The target is the lysozyme inhibitor LprI-like N-terminal domain-containing protein from Azospirillaceae.

Target sequence: MSGARKEPNMRCLSAMMLVILFGITPAYADDCENAVDQAAMNTCAAEAYAQADKQLNERYKEVMATLDPARQDALKQAQRDWIKYRDSHCKAEAAAVQGGTMYGAVLNACLAETTKDRVEKLK

Starting minibinder: MSSNERKKEIVKEMEEVYNEFVDKIDDFPGFKEQAEAVAELLDDMIKLASIPDPKKRGLRIIQQNIRFHGGGGPEELRELAEEFDELIDEYLEA

Predicted complex (target, then binder):
Amino acid sequence: MSGARKEPNMRCLSAMMLVILFGITPAYADDCENAVDQAAMNTCAAEAYAQADKQLNERYKEVMATLDPARQDALKQAQRDWIKYRDSHCKAEAAAVQGGTMYGAVLNACLAETTKDRVEKLK
Amino acid sequence: MSSNERKKEIVKEMEEVYNEFVDKIDDFPGFKEQAEAVAELLDDMIKLASIPDPKKRGLRIIQQNIRFHGGGGPEELRELAEEFDELIDEYLEA
């Protein structure tokens, strides 16, 4: 009965005794495994989006720095259009659960995942 | 069978488990409010899983809510929530 779903016991051990390089451990807020209630899950989703947006801004600046002015202008317009698409697409997805308690978390999760995918495509 | 056909089949199974869960809520009046909250999460999962190509992150967040809230209460309701959770895993892997 107690083994119905495998718990990843290795996480507990690493967190308890070997918090050696606390500042080096990557923040994995984007998987929300440690969220313990709905408010924490909503916060985690919002933080995942904020982190993805930060990564996107950094990648955008990096790519812009490699481009001539005409290509910079083209990328700037493409990015504006993409942001508009992202916002509309994620609102449409979250509309499936509109009026429910999960609306905000679903919206932010979509924004986070879609933004992360864009970061990978801007290379 | 295509991934999309398999996912639709899993959603139908989710609906069946959801209906059984809801039907049993009145059997446990001392847990009714909490059971209704779990049922709302199951319904949200079905709704999101039914749109075309939903983002996995949103599905996983609802799954975590189901796990958090569905682990308490009468064994009969807990077992249905676990069955539903297994269907979510199947959907994500399809």

Every structure and binding outcome here is a prediction drawn from a modeled interface, not a measurement.

## Variant 1

Q: Briefly: R57A, in the binder's third helix, and binding?

A: It improves predicted binding. R57 forms a salt bridge and a hydrogen bond with the target's D30, but also brings positive charge close to the target's K116. Alanine gives up both D30 interactions while still packing against the target's A109 and E113 and keeping a backbone hydrogen bond to E113. Relief from charge repulsion may outweigh the loss. This variant replaces the starting design as the reference, the best design so far, on which the next swap is made.

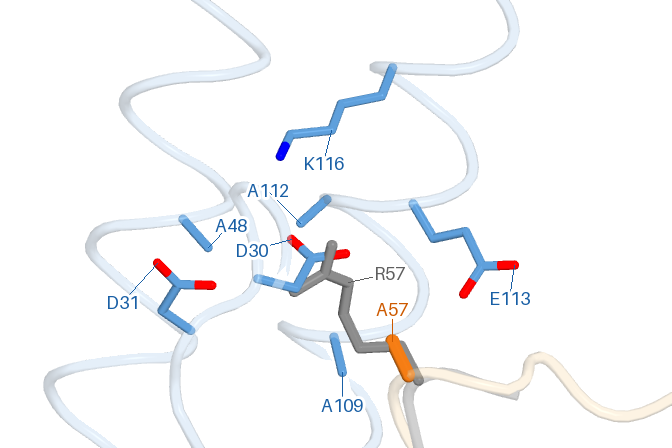
R57A near the target's D30, A109, E113 and K116, with the old side chain gray, the new one orange and target residues blue. In every panel, a dashed line is a polar contact in that particular model; the text counts only contacts that most of the models share.

## Variant 2

Q: Should I prioritize D44S, in the second helix, when choosing which binders to make?

A: There is no particular reason to, as predicted binding is essentially unchanged. D44 rests against the target's V97 and M102, which the shorter serine only grazes. New contacts from the binder's E40 to the target's T101, and from the binder's I61 to the target's A105, may compensate. D44 stays.

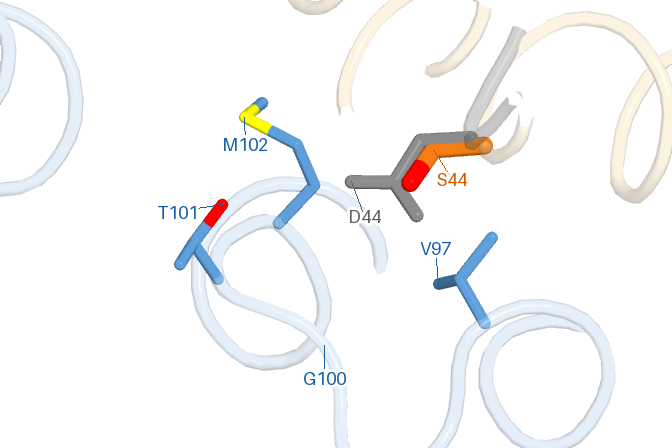
D44S with the target's V97, G100, T101 and M102.

## Variant 3

Q: Would K55N, in the loop before the third helix, disrupt binding to the target?

A: Yes, modeled binding is severely disrupted. K55 lies along the target's E93, C110 and E113 and, in this model, forms a salt bridge with its D117. Asparagine keeps the backbone hydrogen bond to E93 but loses the packing there and the salt bridge. A long, positive side chain probably suits this acidic patch better than a short, neutral one. K55 stays.

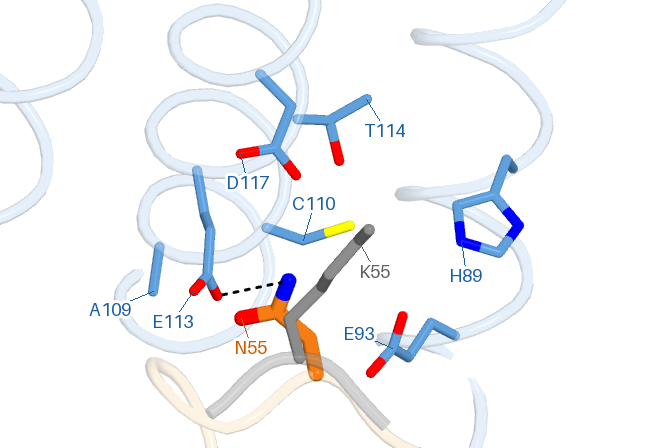
K55N with the target's E93, C110, E113 and D117.

## Variant 4

Q: Is it correct to say that K56R, at the start of the third helix, outperforms the reference in binding the target?

A: No, predicted performance is on par. Both lysine and arginine merely brush the target's E113, so exchanging one long, positive side chain for another changes little. The reference keeps K56.

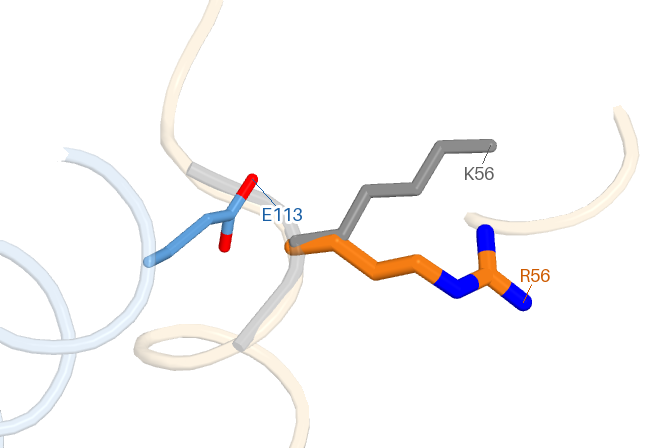
K56R beside the target's E113.

## Variant 5

Q: What does E36L+A37R, in the second helix, do to binding?

A: It strengthens predicted binding. Neither position makes a steady contact with the target before or after, so the contacts do not explain the gain. The pair removes a negative charge and adds a positive one, which might suit an acidic target, but neither swap can be credited alone. Both enter the reference.

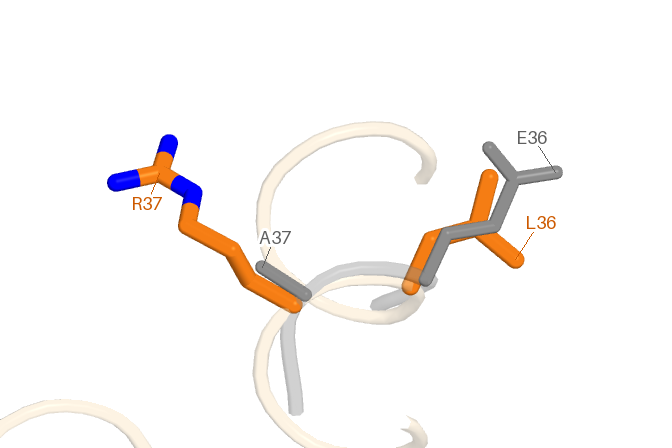
E36L+A37R, with no target residue close enough to be drawn.

## Variant 6

Q: Briefly: I51H, in the loop after the second helix, and binding?

A: It impairs predicted binding. I51 sits against the target's E93. Histidine touches both E93 and the neighboring A92, and the binder's R37 gains a hydrogen bond to the target's Q38. These additions do not explain the decline, though a polar ring may fit here less well than a branched, nonpolar side chain. I51 stays.

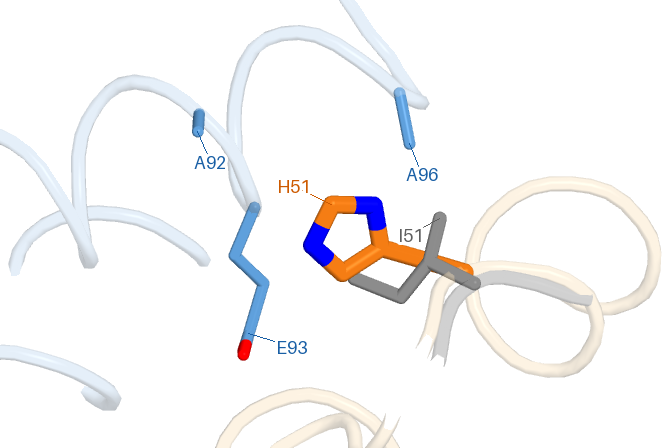
I51H with the target's A92, E93 and A96, the old binder overlaid on the new pose.

## Variant 7

Q: Should I prioritize N65I, in the third helix, when choosing which binders to make?

A: Not especially, since computed binding is about the same. N65 contacts the target's M41 and M102. Isoleucine keeps both and adds the target's D37, while the binder's R37 again bonds to the target's Q38. A nonpolar residue looks like a natural partner for methionines, yet this one brings no clear benefit and is not carried forward.

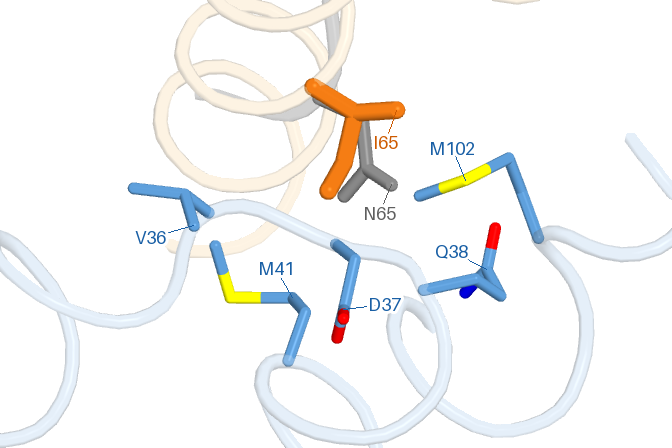
N65I with the target's D37, Q38, M41 and M102.

## Variant 8

Q: Would D53E, in the loop between the second and third helices, disrupt binding to the target?

A: No, modeled binding looks undisturbed, although the binder shifts on the target. Aspartate and glutamate carry the same charge and both only skim the target's E93, so the extra length seems to matter little. D53 stays.

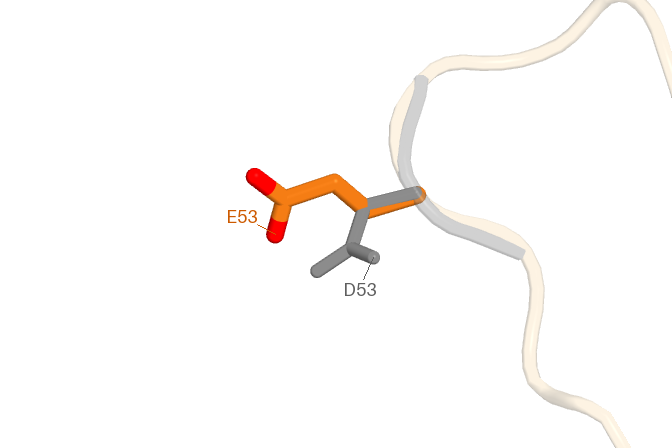
D53E, with the old binder overlaid on the new pose and no target residue close enough to be drawn.

## Variant 9

Q: Is it correct to say that K55Y, in the same loop, outperforms the reference in binding the target?

A: No, it is predicted to underperform. Tyrosine keeps lysine's contacts with the target's E93, C110 and E113 and adds H89 and T114. However, the positive charge is gone, and the binder's Q64 loses its hydrogen bond to the backbone of the target's E33. As with asparagine, a neutral residue seems a poorer match for these acidic surroundings, even when it touches more of them. K55 stays.

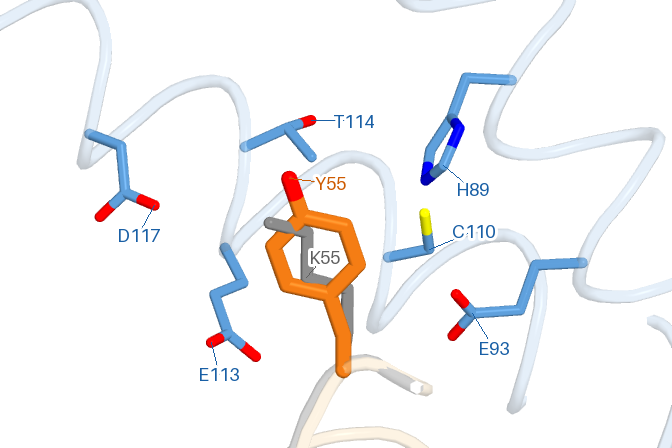
K55Y with the target's H89, E93, C110, E113 and T114.

## Variant 10

Q: What does A57K, in the third helix, do to binding?

A: It weakens predicted binding. Lysine preserves alanine's packing against the target's A109 and E113 and the backbone hydrogen bond to E113, but returns a positive charge to the vicinity of the target's K116. Arginine and lysine both trail alanine here, which supports repulsion as the explanation. A57 stays.

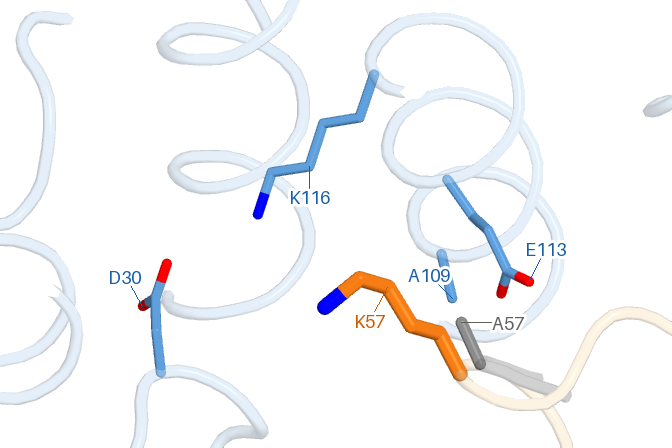
A57K with the target's D30, A109, E113 and K116.

## Variant 11

Q: Briefly: Q64R, in the third helix, and binding?

A: No real effect is predicted. Q64 lies against the target's E33 and M41 and hydrogen bonds to the backbone of E33. Arginine retains the packing and reaches the target's C32, but loses the hydrogen bond and forms no salt bridge with E33. The gain and loss may cancel. Q64 stays.

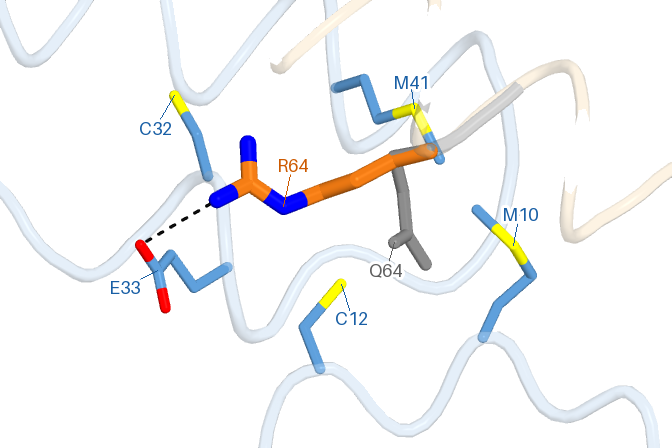
Q64R with the target's C32, E33 and M41, the old binder overlaid on the new pose.

## Variant 12

Q: Should I prioritize L48M, in the second helix, when choosing which binders to make?

A: Nothing argues for it, as expected binding hardly moves. L48 nestles against the target's E93 and V106. Methionine keeps both and extends to the target's V97, and the bond from the binder's R37 to the target's Q38 reappears. Either nonpolar side chain seems to fill the space adequately. L48 stays.

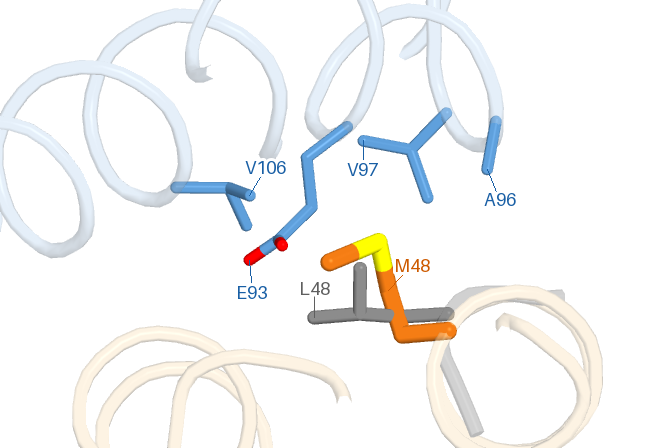
L48M with the target's E93, A96, V97 and V106.

## Variant 13

Q: Would N65M, in the third helix, disrupt binding to the target?

A: No, it enhances predicted binding. Methionine keeps asparagine's contacts with the target's M41 and M102 and adds D37 and Q38. Isoleucine, which did not reach Q38, made no difference, so nonpolar character alone appears insufficient. Methionine's longer, flexible chain probably follows this surface better. N65M joins the reference.

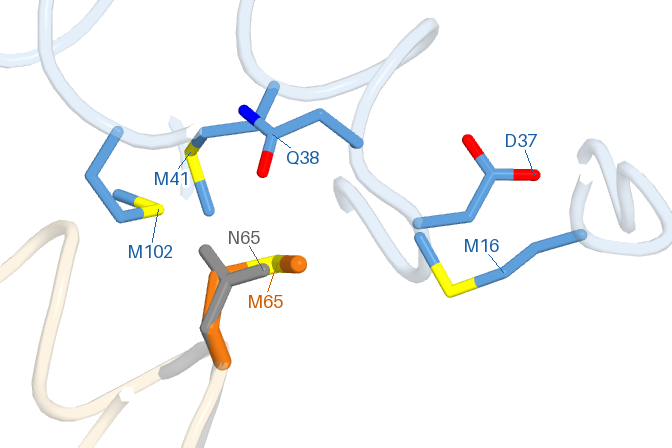
N65M with the target's D37, Q38, M41 and M102, the old binder overlaid on the new pose.

## Variant 14

Q: Is it correct to say that I61A, in the third helix, outperforms the reference in binding the target?

A: No, the two are on par in the prediction. Isoleucine and alanine both touch the target's M41, suggesting that the larger side chain contributes little in this pose. The reference keeps I61.

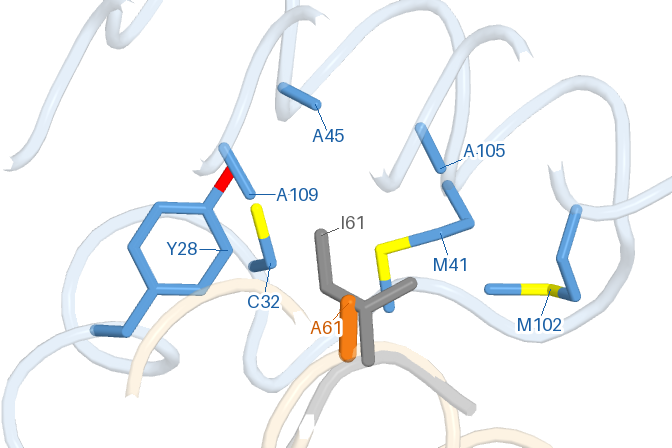
I61A with the target's M41, M102, A105 and A109.

## Variant 15

Q: What does I61P, at the same helical position, do to binding?

A: It greatly weakens predicted binding. Proline still touches the target's M41 and adds A109, but contacts disappear elsewhere. The binder's L48 leaves the target's E93, while the binder's K55 loses its packing against the target's E113 and K56 loses its backbone hydrogen bond to that residue.

Since alanine is tolerated, reduced size is an unlikely cause. Proline lacks the amide hydrogen needed for helical hydrogen bonding and probably distorts the helix, displacing nearby residues. I61 stays.

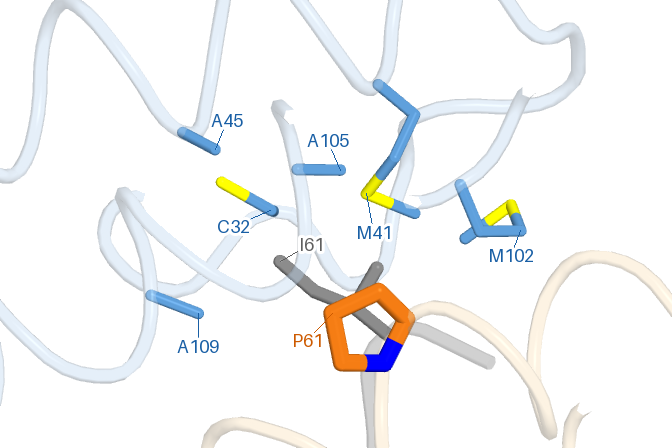
I61P with the target's M41, M102, A105 and A109.

## Variant 16

Q: Briefly: F68A, further along the third helix, and binding?

A: It improves modeled binding. Alanine touches the target's V36 just as phenylalanine does, and the binder's I61 now also packs against the target's M102, A105 and V106. Removing the bulky ring may let the helix settle closer to this nonpolar patch. F68A joins the reference.

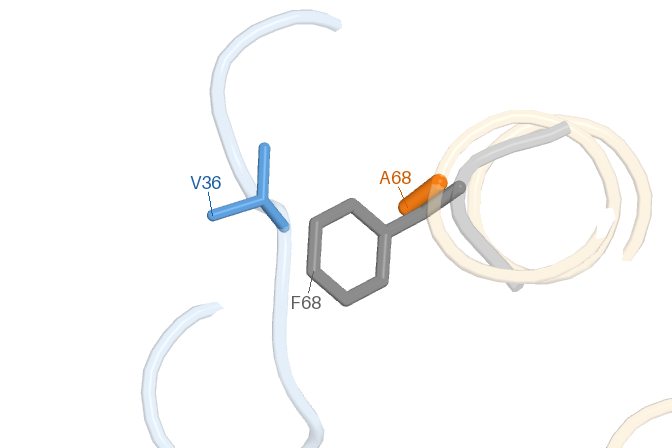
F68A beside the target's V36.

## Variant 17

Q: Should I prioritize K55H+A57V, where the loop meets the third helix, when choosing which binders to make?

A: No, deprioritize it, because predicted binding falls sharply. Histidine adds hydrogen bonds to the target's E93 and T114 and packs against H89 and C110, but loses lysine's contact with E113. Valine still touches the target's A109 and E113, yet the backbone hydrogen bonds to E113 from binder positions 56 and 57 both vanish.

Farther away, the binder's R37 loses its bonds to the target's Q38 and T101. New contacts from the binder's Q64, M65 and H69 around the target's C32 and V36 do not make up the difference. Histidine's largely neutral ring, valine's poor fit in helices, or both could be responsible. Neither swap is kept.

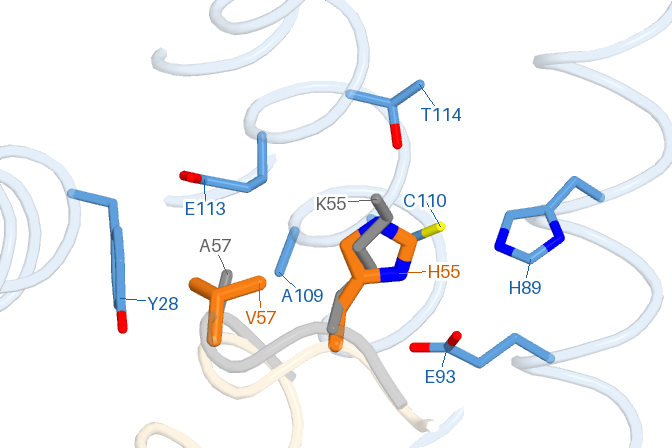
K55H+A57V with the target's H89, E93, A109, E113 and T114.

## What the target favors

The best design overall is variant 16, carrying E36L+A37R+R57A+N65M+F68A. Its interface is modeled with confidence, and its predicted binding is far better than the starting design's.

Final sequence: MSSNERKKEIVKEMEEVYNEFVDKIDDFPGFKEQALRVAELLDDMIKLASIPDPKKAGLRIIQQMIRAHGGGGPEELRELAEEFDELIDEYLEA

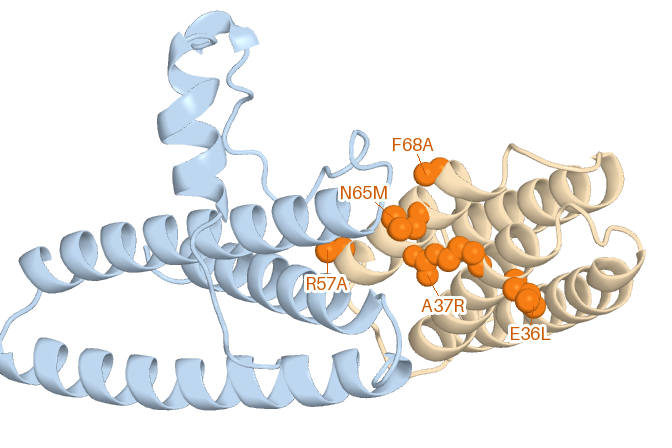
The final complex, with the target pale blue, the binder pale orange and the side chains that differ from the start as orange spheres.

The predictions favor a nonpolar center, with the binder's L41, L48, I61, I62 and M65 covering the target's M41, M102, A105 and V106. Position 65 does best with long, flexible methionine, and position 68 with alanine in place of a bulky ring. Position 48 accepts leucine or methionine. Position 61 tolerates alanine, though that was tried only before F68A broadened its contacts.

Around the target's E93 and E113, the predictions favor nonpolar isoleucine at binder position 51, positively charged lysine at 55 and small, neutral alanine at 57, with backbone hydrogen bonds from positions 55 to 57 intact. The L36 and R37 pair is also favored, and R37 bonds to the target's Q38 and T101 in the final model. The swaps tried at binder positions 44, 53, 56 and 64 make little difference.

The models argue against replacing the binder's K55, placing positive charge at 57 near the target's K116, and putting histidine at 51 or proline at 61. Extra contacts alone are a poor guide, since several swaps touch more of the target without improving predicted binding.